The target is a DUF1127 domain-containing protein from unclassified Alphaproteobacteria.

Target sequence: MSIATRIAHEIPSALAVAKEVMASVSGFFSAFSRANSAAHAYDRLNHLSDAQLAARGLSREMLGEYISDMYLTD

Starting antibody Fv, each chain numbered sequentially: VH: EVQLVESGGGLVQPGGSLRLSCAASGFIVRRRGIHWVRQAPGKGLEWVAYIYARGGTTSYADSVKGRFTISADTSKNTAYLQMNSLRAEDTAVYYCAREDQYLDYDDDGEVVPVLEYWGQGTLVTVSS VL: DIQMTQSPSSLSASVGDRVTITCRASQSIGSFLAWYQQKPGKAPKLLIYSASTLQSGVPSRFSGSRSGTDFTLTISSLQPEDFATYYCQQSFIVRWTFGQGTKVEIK

Modelled complex:
């Protein structure tokens, strides 16, 4: 058995490594996409007056928690 | 994977009480708005109550205010509707639904609440 | 509370017909209007949100539009599975309200 053949058997297959890298990258972009949506939603709601927020059943004090629950907990 | 299952409906006399349950799976109940919507036989949909437990917020329709109480139990991942002083006009199928907040990119990224996930409903009959 | 006045309360139509249902809000609600379809014995199904945005998986024959406080659901070519009751619902102000519904029946 050549040294090259032994090294190849001890290294994870390129497909298995690529699959783990792709899963990690996909998870990162999913989290980034959710963070962007959260920032958009927060900005949108924070531009409302206190009266407009109250009409929606919200308060300015709860916005961070509300946005986190809706966009960042999945 | 998101599921809502109502239970606790049945036959009850006027003036009686009943507690409905909305058992949730696939999400955490206290982190979402939960709504109750009812439908009298042969009639339309009527919004009843709302809870966002993490924010400590509840709201009720005028027709049930003072008689119904919405709550949530985090340990059971379940929302409840306690119905007291029941009347014949409370006879309906009761649905629970989860609120989602969608972004409408066609409307400058407006944040719009929707009811996408509904349970199957539970029948409450108030009759002497 | 915001009243949602839906019209007509029922209609009869044939497969292939263009069907139009209207909903009027008693005050400005922006685009905070959803349309639901309900079949007998089933929970309502979300069709359209934000007045005109199709929910995922809803056929393109459904469309929604807004003119001020007047909202319209249109089915461009009615299919057999579209015979149901349709509801509009405002989500602008807490204490959400539904229209009284429109039953679409086979002619």
């Amino acid at each position: 058995m050549s040294i090259a053949t032994r090294i190849a058997h001890e290294i994870p297959s390129a497909l298995a490594v690529a699959k783990e890298v792709m899963a990690s990258v996909s998870g990162f972009f999913s989290a980034f996409s959710r963070a962007n949506s959260a920032a958009h939603a927060y900005d949108r709601l924070n531009h409302l007056s206190d009266a407009q927020l109250a009409a929606r059943g919200l308060s300015r004090e709860m916005l961070g928690e509300y946005i986190s629950d809706m966009y960042l907990t999945d | 994977e998101v599921q809502l299952v109502e239970s606790g409906g049945g036959l009850v006399q006027p003036g009686g009480s009943l507690r409905l349950s909305c058992a949730a799976s696939g999400f955490i109940v206290r982190r979402r708005g939960i709504h109750w919507v009812r439908q009298a036989p042969g009639k339309g949909l009527e919004w009843v109550a709302y809870i966002y437990a993490r924010g400590g917020t509840t709201s009720y329709a005028d027709s049930v205010k003072g008689r119904f109480t919405i709550s949530a139990d985090t340990s059971k991942n379940t929302a409840y509707l306690q119905m007291n002083s029941l009347r014949a006009e409370d006879t309906a199928v009761y649905y629970c639904a989860r609120e989602d907040q969608y972004l409408d990119y066609d409307d400058d990224g407006e944040v719009v609440p929707v009811l996408e996930y509904w349970g199957q409903g539970t029948l409450v009959t108030v009759s002497s | 509370d915001i009243q949602m006045t839906q019209s007509p309360s029922s209609l009869s139509a044939s497969v292939g017909d263009r069907v139009t249902i209207t909903c009027r809000a008693s005050q400005s609600i922006g685009s905070f209007l959803a349309w639901y379809q309900q079949k007998p014995g089933k929970a309502p199904k979300l069709l359209i949100y934000s007045a005109s945005t199709l929910q995922s998986g809803v056929p393109s024959r459904f469309s929604g539009s807004r003119s001020g406080t007047d909202f319209t659901l249109t089915i461009s070519s009615l299919q057999p599975e579209d015979f149901a009751t349709y509801y509009c619902q405002q989500s602008f102000i807490v204490r959400w309200t539904f229209g009284q519904g429109t039953k679409v029946e086979i002619k």

All structures and changes in binding described here are computed predictions, not measurements.

## Heavy Tyr52 to phenylalanine

The first candidate puts phenylalanine in place of heavy Tyr52, which lies against target Met62, Tyr66 and Asp69 and hydrogen-bonds to that aspartate. The substitution is expected to hurt. No reliable binding arrangement emerges, but only the hydroxyl has been removed, so its hydrogen bonding probably matters.

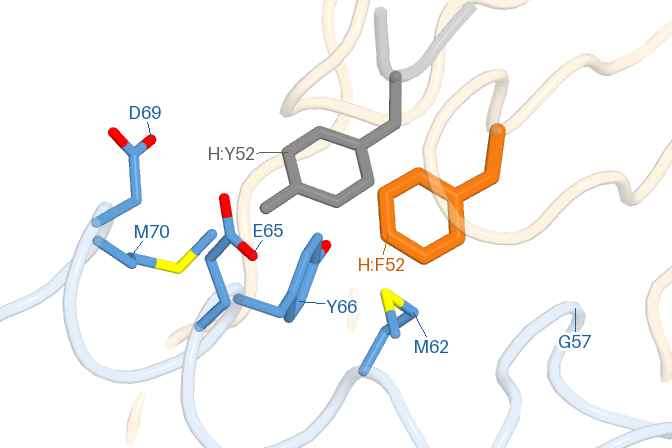
Phenylalanine (orange) in place of heavy Tyr52 (gray), with target residues in blue, including Met62, Tyr66 and Asp69. In every panel, a dashed line is a polar contact in that particular model; the text follows the consensus of the predictions, so the two can differ.

## Heavy Arg31 to glutamate

Glutamate goes in place of heavy Arg31, which rests against target Asp69 and Thr73. This is predicted to destabilize the complex. The new contacts are uncertain, though a negative charge near target Asp69 would plausibly be repelled.

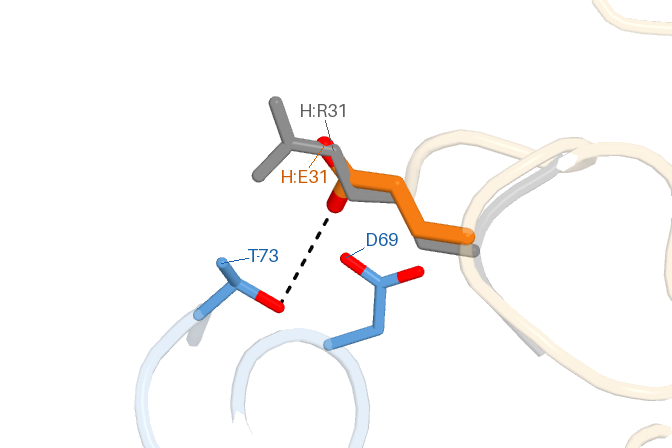
Glutamate in place of heavy Arg31, with target Asp69 and Thr73.

## Heavy Tyr105 to leucine

Heavy Tyr105 only grazes target Ser37. With leucine in its place, predicted binding is essentially unchanged. Leucine finds no lasting contact, suggesting that this position contributes little. The starting design remains the baseline.

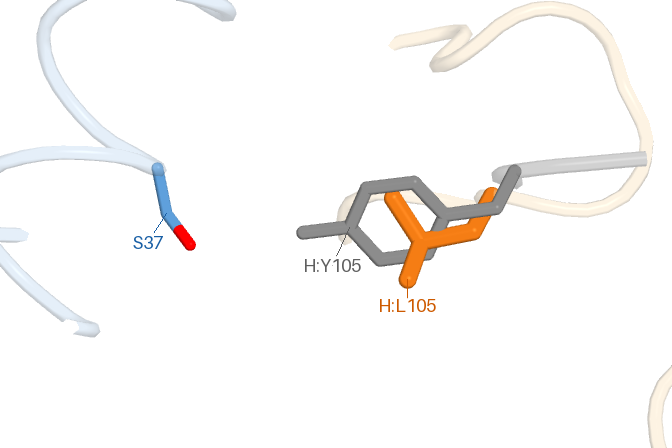
Leucine in place of heavy Tyr105, with target Ser37.

## Heavy Arg54 to tyrosine

This candidate has tyrosine in place of heavy Arg54, which forms salt bridges with target Glu65 and Asp69. The change is expected to hurt. The antibody cannot be placed with confidence, but a bulky, rigid ring may fit poorly beside the two carboxylates.

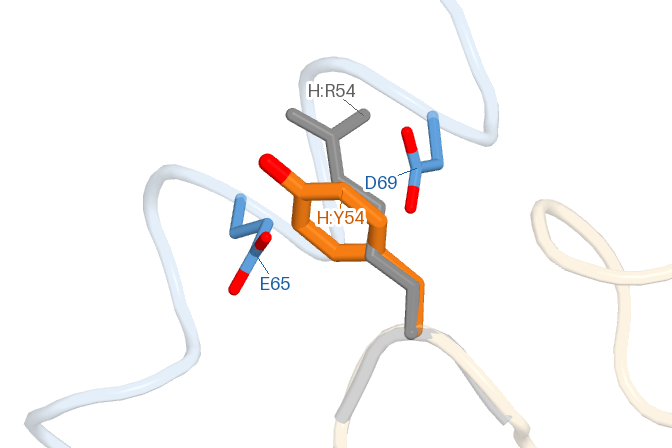
Tyrosine in place of heavy Arg54, overlaid on the baseline's pose with target Glu65 and Asp69.

## Heavy Arg54 to asparagine

Asparagine in place of heavy Arg54 alters the same partner of target Glu65 and Asp69. It is predicted to stabilize the complex and joins the baseline. Asparagine sits against Glu65 and hydrogen-bonds to Asp69, so a compact, neutral donor seems to serve this acidic patch better than a long, charged one.

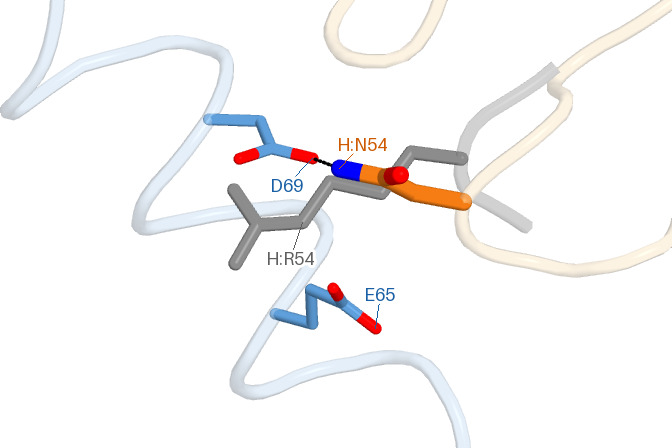
Asparagine in place of heavy Arg54, with target Glu65 and Asp69.

## Heavy Phe27 to alanine, Tyr52 to isoleucine

Alanine goes in place of heavy Phe27, which brushes target Asp74, and isoleucine in place of heavy Tyr52. In this baseline, the tyrosine contacts target Met62, Tyr66, Asp69 and Met70, with hydrogen bonds to Asp69 and the Tyr66 backbone. Together, the substitutions are expected to hurt.

Alanine makes no stable contact, and isoleucine keeps only the packing against target Met62 and Tyr66. Among other shifts, heavy Asn54 loses its bond to target Asp69. The missing tyrosine is a likely cause, although the two effects cannot be separated.

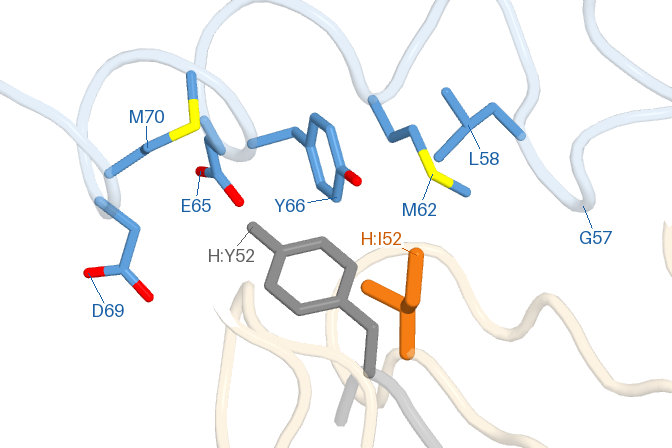
Isoleucine in place of heavy Tyr52, with target residues including Met62, Tyr66, Asp69 and Met70.

## Heavy Thr57 to leucine

Next comes leucine in place of heavy Thr57, which lightly touches target Gly57 and Met62. The predicted effect is neutral, so threonine stays. Leucine reaches target Leu58 while heavy Tyr52 loses contact with target Met62, and the two changes may cancel.

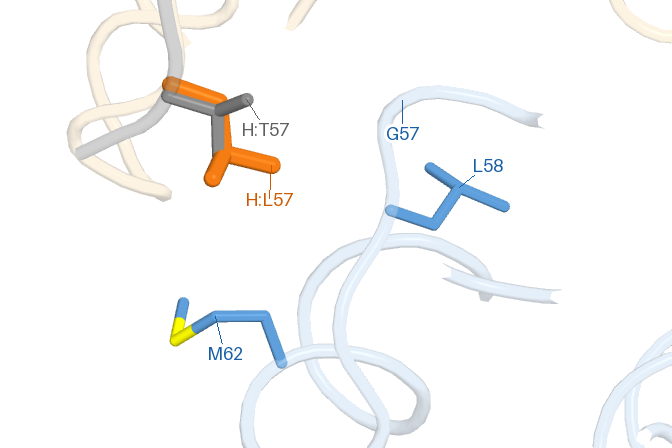
Leucine in place of heavy Thr57, with target Gly57, Leu58 and Met62.

## Heavy Tyr52 to serine

Serine in place of heavy Tyr52 puts a small hydroxyl-bearing side chain where the ring meets target Met62, Tyr66, Asp69 and Met70. This is predicted to destabilize the complex. Its geometry is unresolved, but serine is probably too short to reproduce tyrosine's packing and hydrogen bonds.

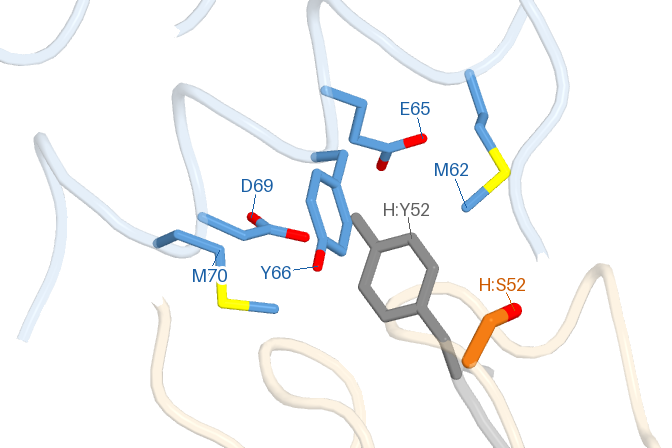
Serine in place of heavy Tyr52, overlaid on the baseline's pose with target Met62, Glu65, Tyr66, Asp69 and Met70.

## Heavy Tyr52 to glycine

Glycine goes in place of heavy Tyr52, facing the same stretch of target helix. It is expected to hurt badly. There is no dependable structure to inspect, but removing the side chain presumably forfeits its contacts and may also loosen the loop.

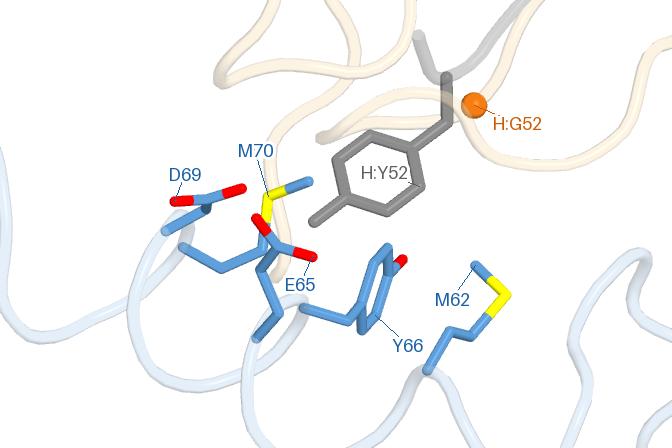
Glycine in place of heavy Tyr52, overlaid on the baseline's pose with target Met62, Glu65, Tyr66, Asp69 and Met70.

## Heavy Tyr105 to phenylalanine

This candidate carries phenylalanine in place of heavy Tyr105, which skims target Ser37. No appreciable change in binding is predicted, and the baseline stands. Like leucine, phenylalanine has no persistent partner, so the hydroxyl appears dispensable here.

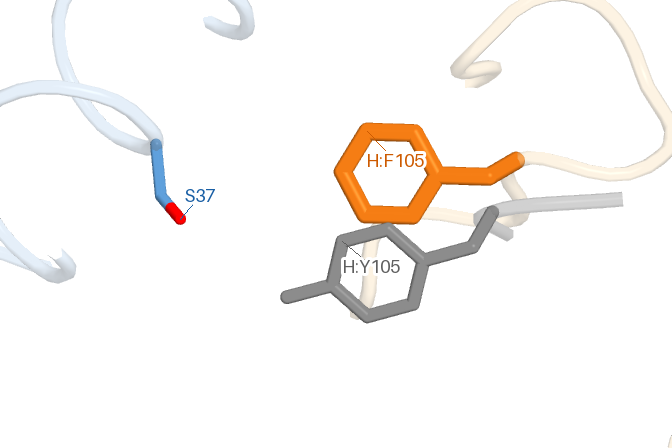
Phenylalanine in place of heavy Tyr105, with target Ser37.

## Heavy Pro113 to aspartate, light Val94 to tyrosine

Aspartate goes in place of heavy Pro113, which has no regular target contact, and tyrosine in place of light Val94, which touches target Arg56 and shares a backbone hydrogen bond with target Ala55. The pair is expected to make little difference and is not kept.

Aspartate forms a salt bridge with target Arg56, while tyrosine retains valine's contacts and adds target Gly57. Losses may offset these gains: heavy Glu99 gives up its bond to target Tyr66, and heavy Gln101 and Leu103 lose contacts with target Tyr71.

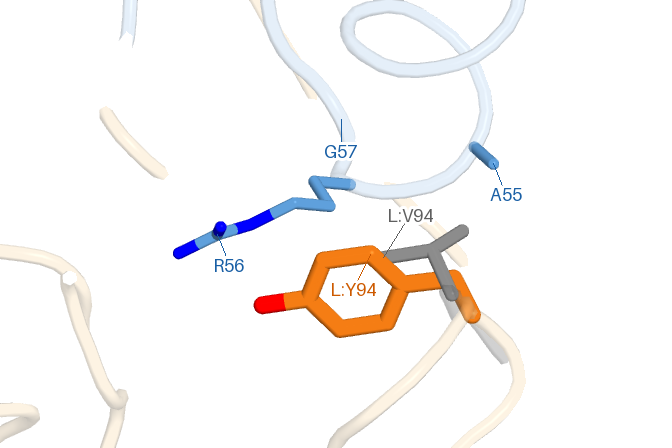
Tyrosine in place of light Val94, with target Ala55, Arg56 and Gly57.

## Heavy Arg32 to leucine

Heavy Arg32 leans on target Met70. Leucine in its place is predicted to destabilize the complex severely. No trustworthy arrangement is found, and that one contact hardly explains so large an effect. Arginine's reach and charge may matter, since it pairs with target Asp74 in the starting design.

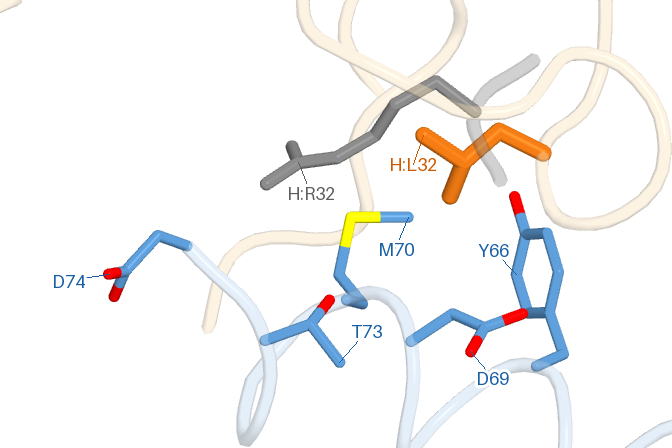
Leucine in place of heavy Arg32, with target residues including Asp69, Met70 and Asp74.

## Heavy Glu110 to aspartate

Aspartate in place of heavy Glu110 shortens a side chain that forms salt bridges with target Arg44 and Arg56. This is expected to help, and it is carried forward. Aspartate keeps both bridges and adds packing against Arg44, perhaps because it holds the same charge more snugly, with less flexibility.

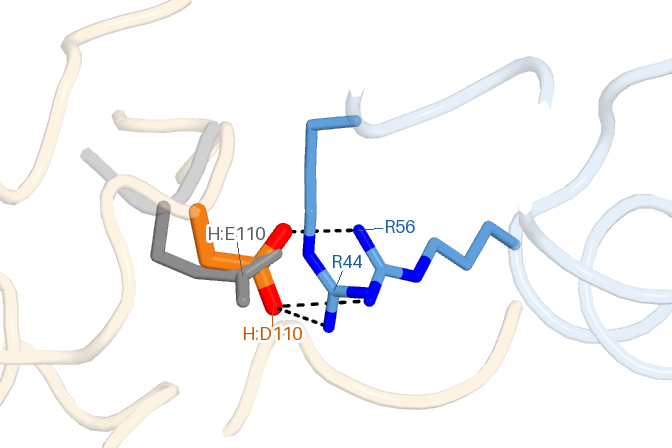
Aspartate in place of heavy Glu110, with target Arg44 and Arg56.

## Heavy Phe27 to tryptophan, Ile28 to leucine

Here tryptophan stands in place of heavy Phe27 and leucine in place of heavy Ile28, neither of which consistently touches the target. The combination is predicted to destabilize the complex. The new residues find no firm contact either, and heavy Arg32 gains a bond to the target Asp69 backbone, so the contacts leave this result unexplained.

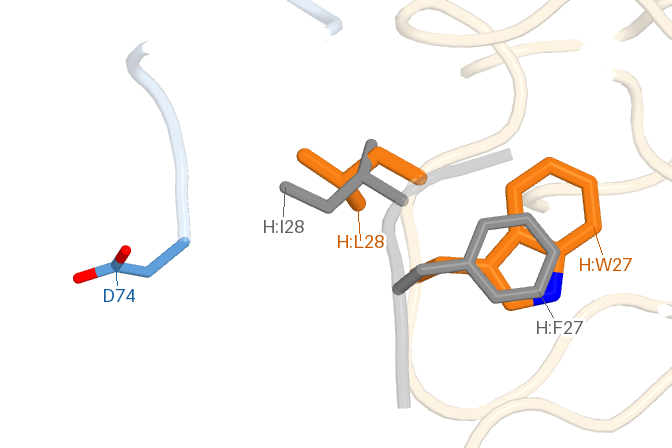
Tryptophan and leucine in place of heavy Phe27 and Ile28, with target Asp74.

## Heavy Leu103 to serine

Serine goes in place of heavy Leu103, which nestles among target Ser37, His40, Ala41 and Tyr71. The substitution is expected to hurt a great deal. Serine only brushes His40, and heavy Val111 loses contact with target Leu45. The likely cost is hydrophobic packing lost with nothing gained in return.

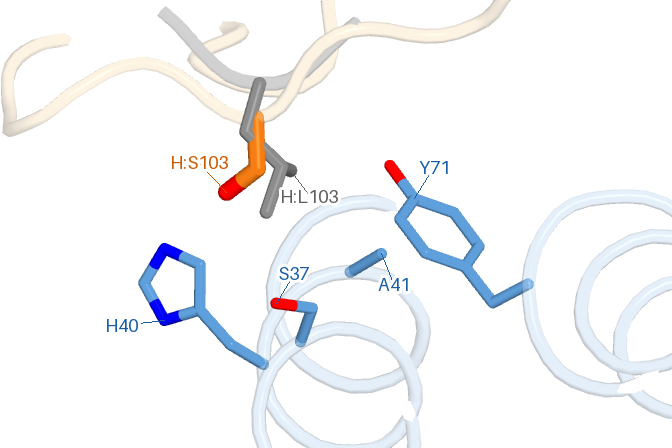
Serine in place of heavy Leu103, with target Ser37, His40, Ala41 and Tyr71.

## Heavy Gln101 to valine, Leu103 to serine

Serine in place of heavy Leu103 now comes with valine in place of heavy Gln101. The glutamine lies against target Tyr66 and Met70, hydrogen-bonds to Tyr66, and bonds through its backbone to target Tyr71, which the leucine also touches. This pair is predicted to stabilize the complex, and both enter the baseline.

Valine packs against target Met70 and Tyr71, and serine now hydrogen-bonds to Tyr71. Heavy Arg32 gains bonds to target Asp69 and Thr73, though some contacts with target His40 and Arg44 disappear. Since serine alone fares so poorly, valine probably reseats the loop in a way that gives serine a partner. Valine is not tested alone.

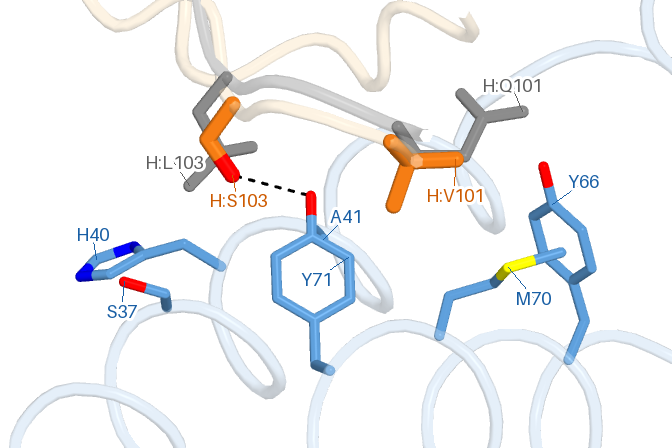
Valine and serine in place of heavy Gln101 and Leu103, with target residues including Tyr66, Met70 and Tyr71.

## Heavy Arg30 to tyrosine, Ser103 to aspartate

Tyrosine goes in place of heavy Arg30, which grazes target Asp69, and aspartate in place of heavy Ser103, which bonds to target Tyr71. The two together are expected to hurt.

Tyrosine has no lasting partner. Aspartate trades the Tyr71 bond for one to target His40 and a salt bridge with target Arg44, while heavy Asp110 loses its packing there and heavy Arg32 rearranges its bonds. Either substitution could be responsible.

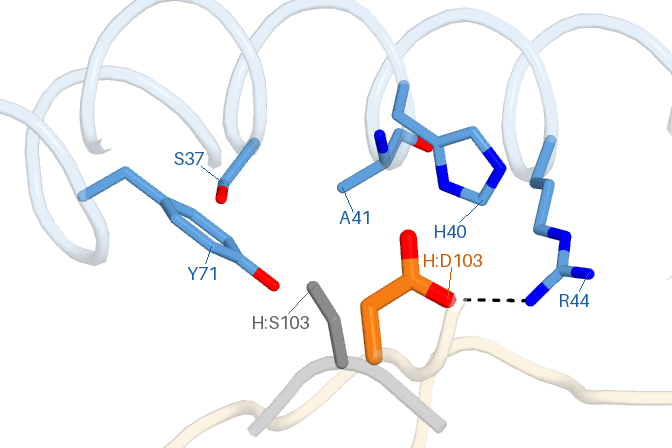
Aspartate in place of heavy Ser103, with target residues including His40, Arg44 and Tyr71.

## Heavy Arg30 to phenylalanine

Phenylalanine in place of heavy Arg30 changes only that marginal neighbor of target Asp69. It is predicted to destabilize the complex. The ring does not settle on the target, and heavy Arg32 loses its bonds to target Asp69 and Thr73, suggesting that heavy Arg30 helps position this loop.

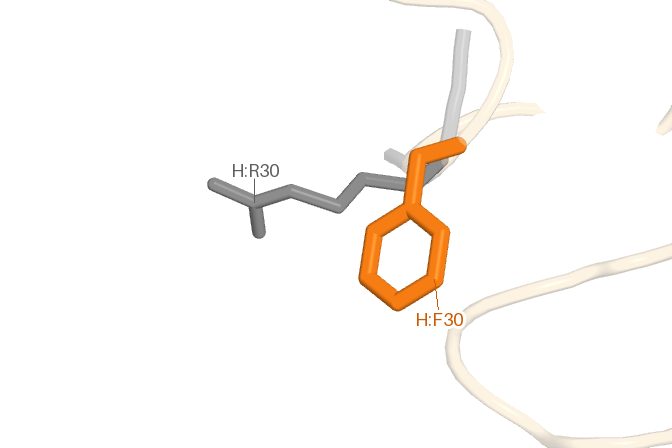
Phenylalanine in place of heavy Arg30, with no target residue near enough to show.

## What the target wants

The best design has asparagine in place of Arg54, valine in place of Gln101, serine in place of Leu103 and aspartate in place of Glu110, all in the heavy chain. It is predicted to bind far better than the start, with moderate confidence in the modelled interface.

Final sequence: VH: EVQLVESGGGLVQPGGSLRLSCAASGFIVRRRGIHWVRQAPGKGLEWVAYIYANGGTTSYADSVKGRFTISADTSKNTAYLQMNSLRAEDTAVYYCAREDVYSDYDDDGDVVPVLEYWGQGTLVTVSS VL: DIQMTQSPSSLSASVGDRVTITCRASQSIGSFLAWYQQKPGKAPKLLIYSASTLQSGVPSRFSGSRSGTDFTLTISSLQPEDFATYYCQQSFIVRWTFGQGTKVEIK

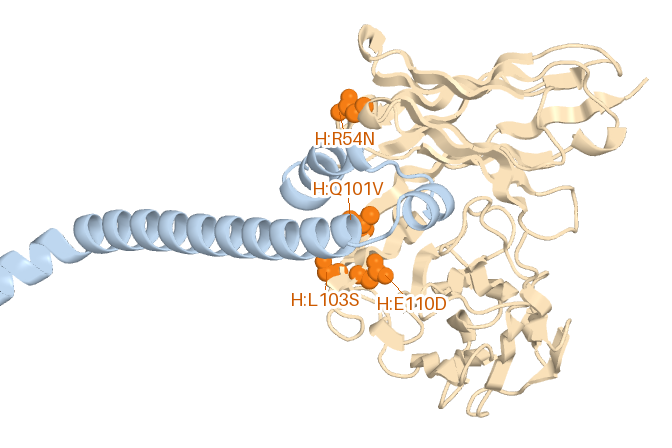
The final complex, with the target pale blue, the antibody pale orange and the substituted side chains as orange spheres.

Along the target helix from Met62 to Tyr71, the predictions favor packing combined with hydrogen bonds: tyrosine at heavy 52 for both ring and hydroxyl, a compact amide at heavy 54, and valine with serine at heavy 101 and 103. They also favor keeping heavy Arg30, Arg31 and Arg32 near the target's acidic end.

At target Arg44 and Arg56, the predicted preference is a short acidic side chain at heavy 110. Nearby, heavy Val111 supplies nonpolar packing against target Ala41 and Leu45, as light Phe32 and Val94 do against target Arg56. Heavy 57 and 105 appear more tolerant.

In the heavy chain, the predictions argue against replacing Tyr52, and against an aromatic ring at 30 or 54, glutamate at 31, leucine at 32, or serine at 103 without valine at 101.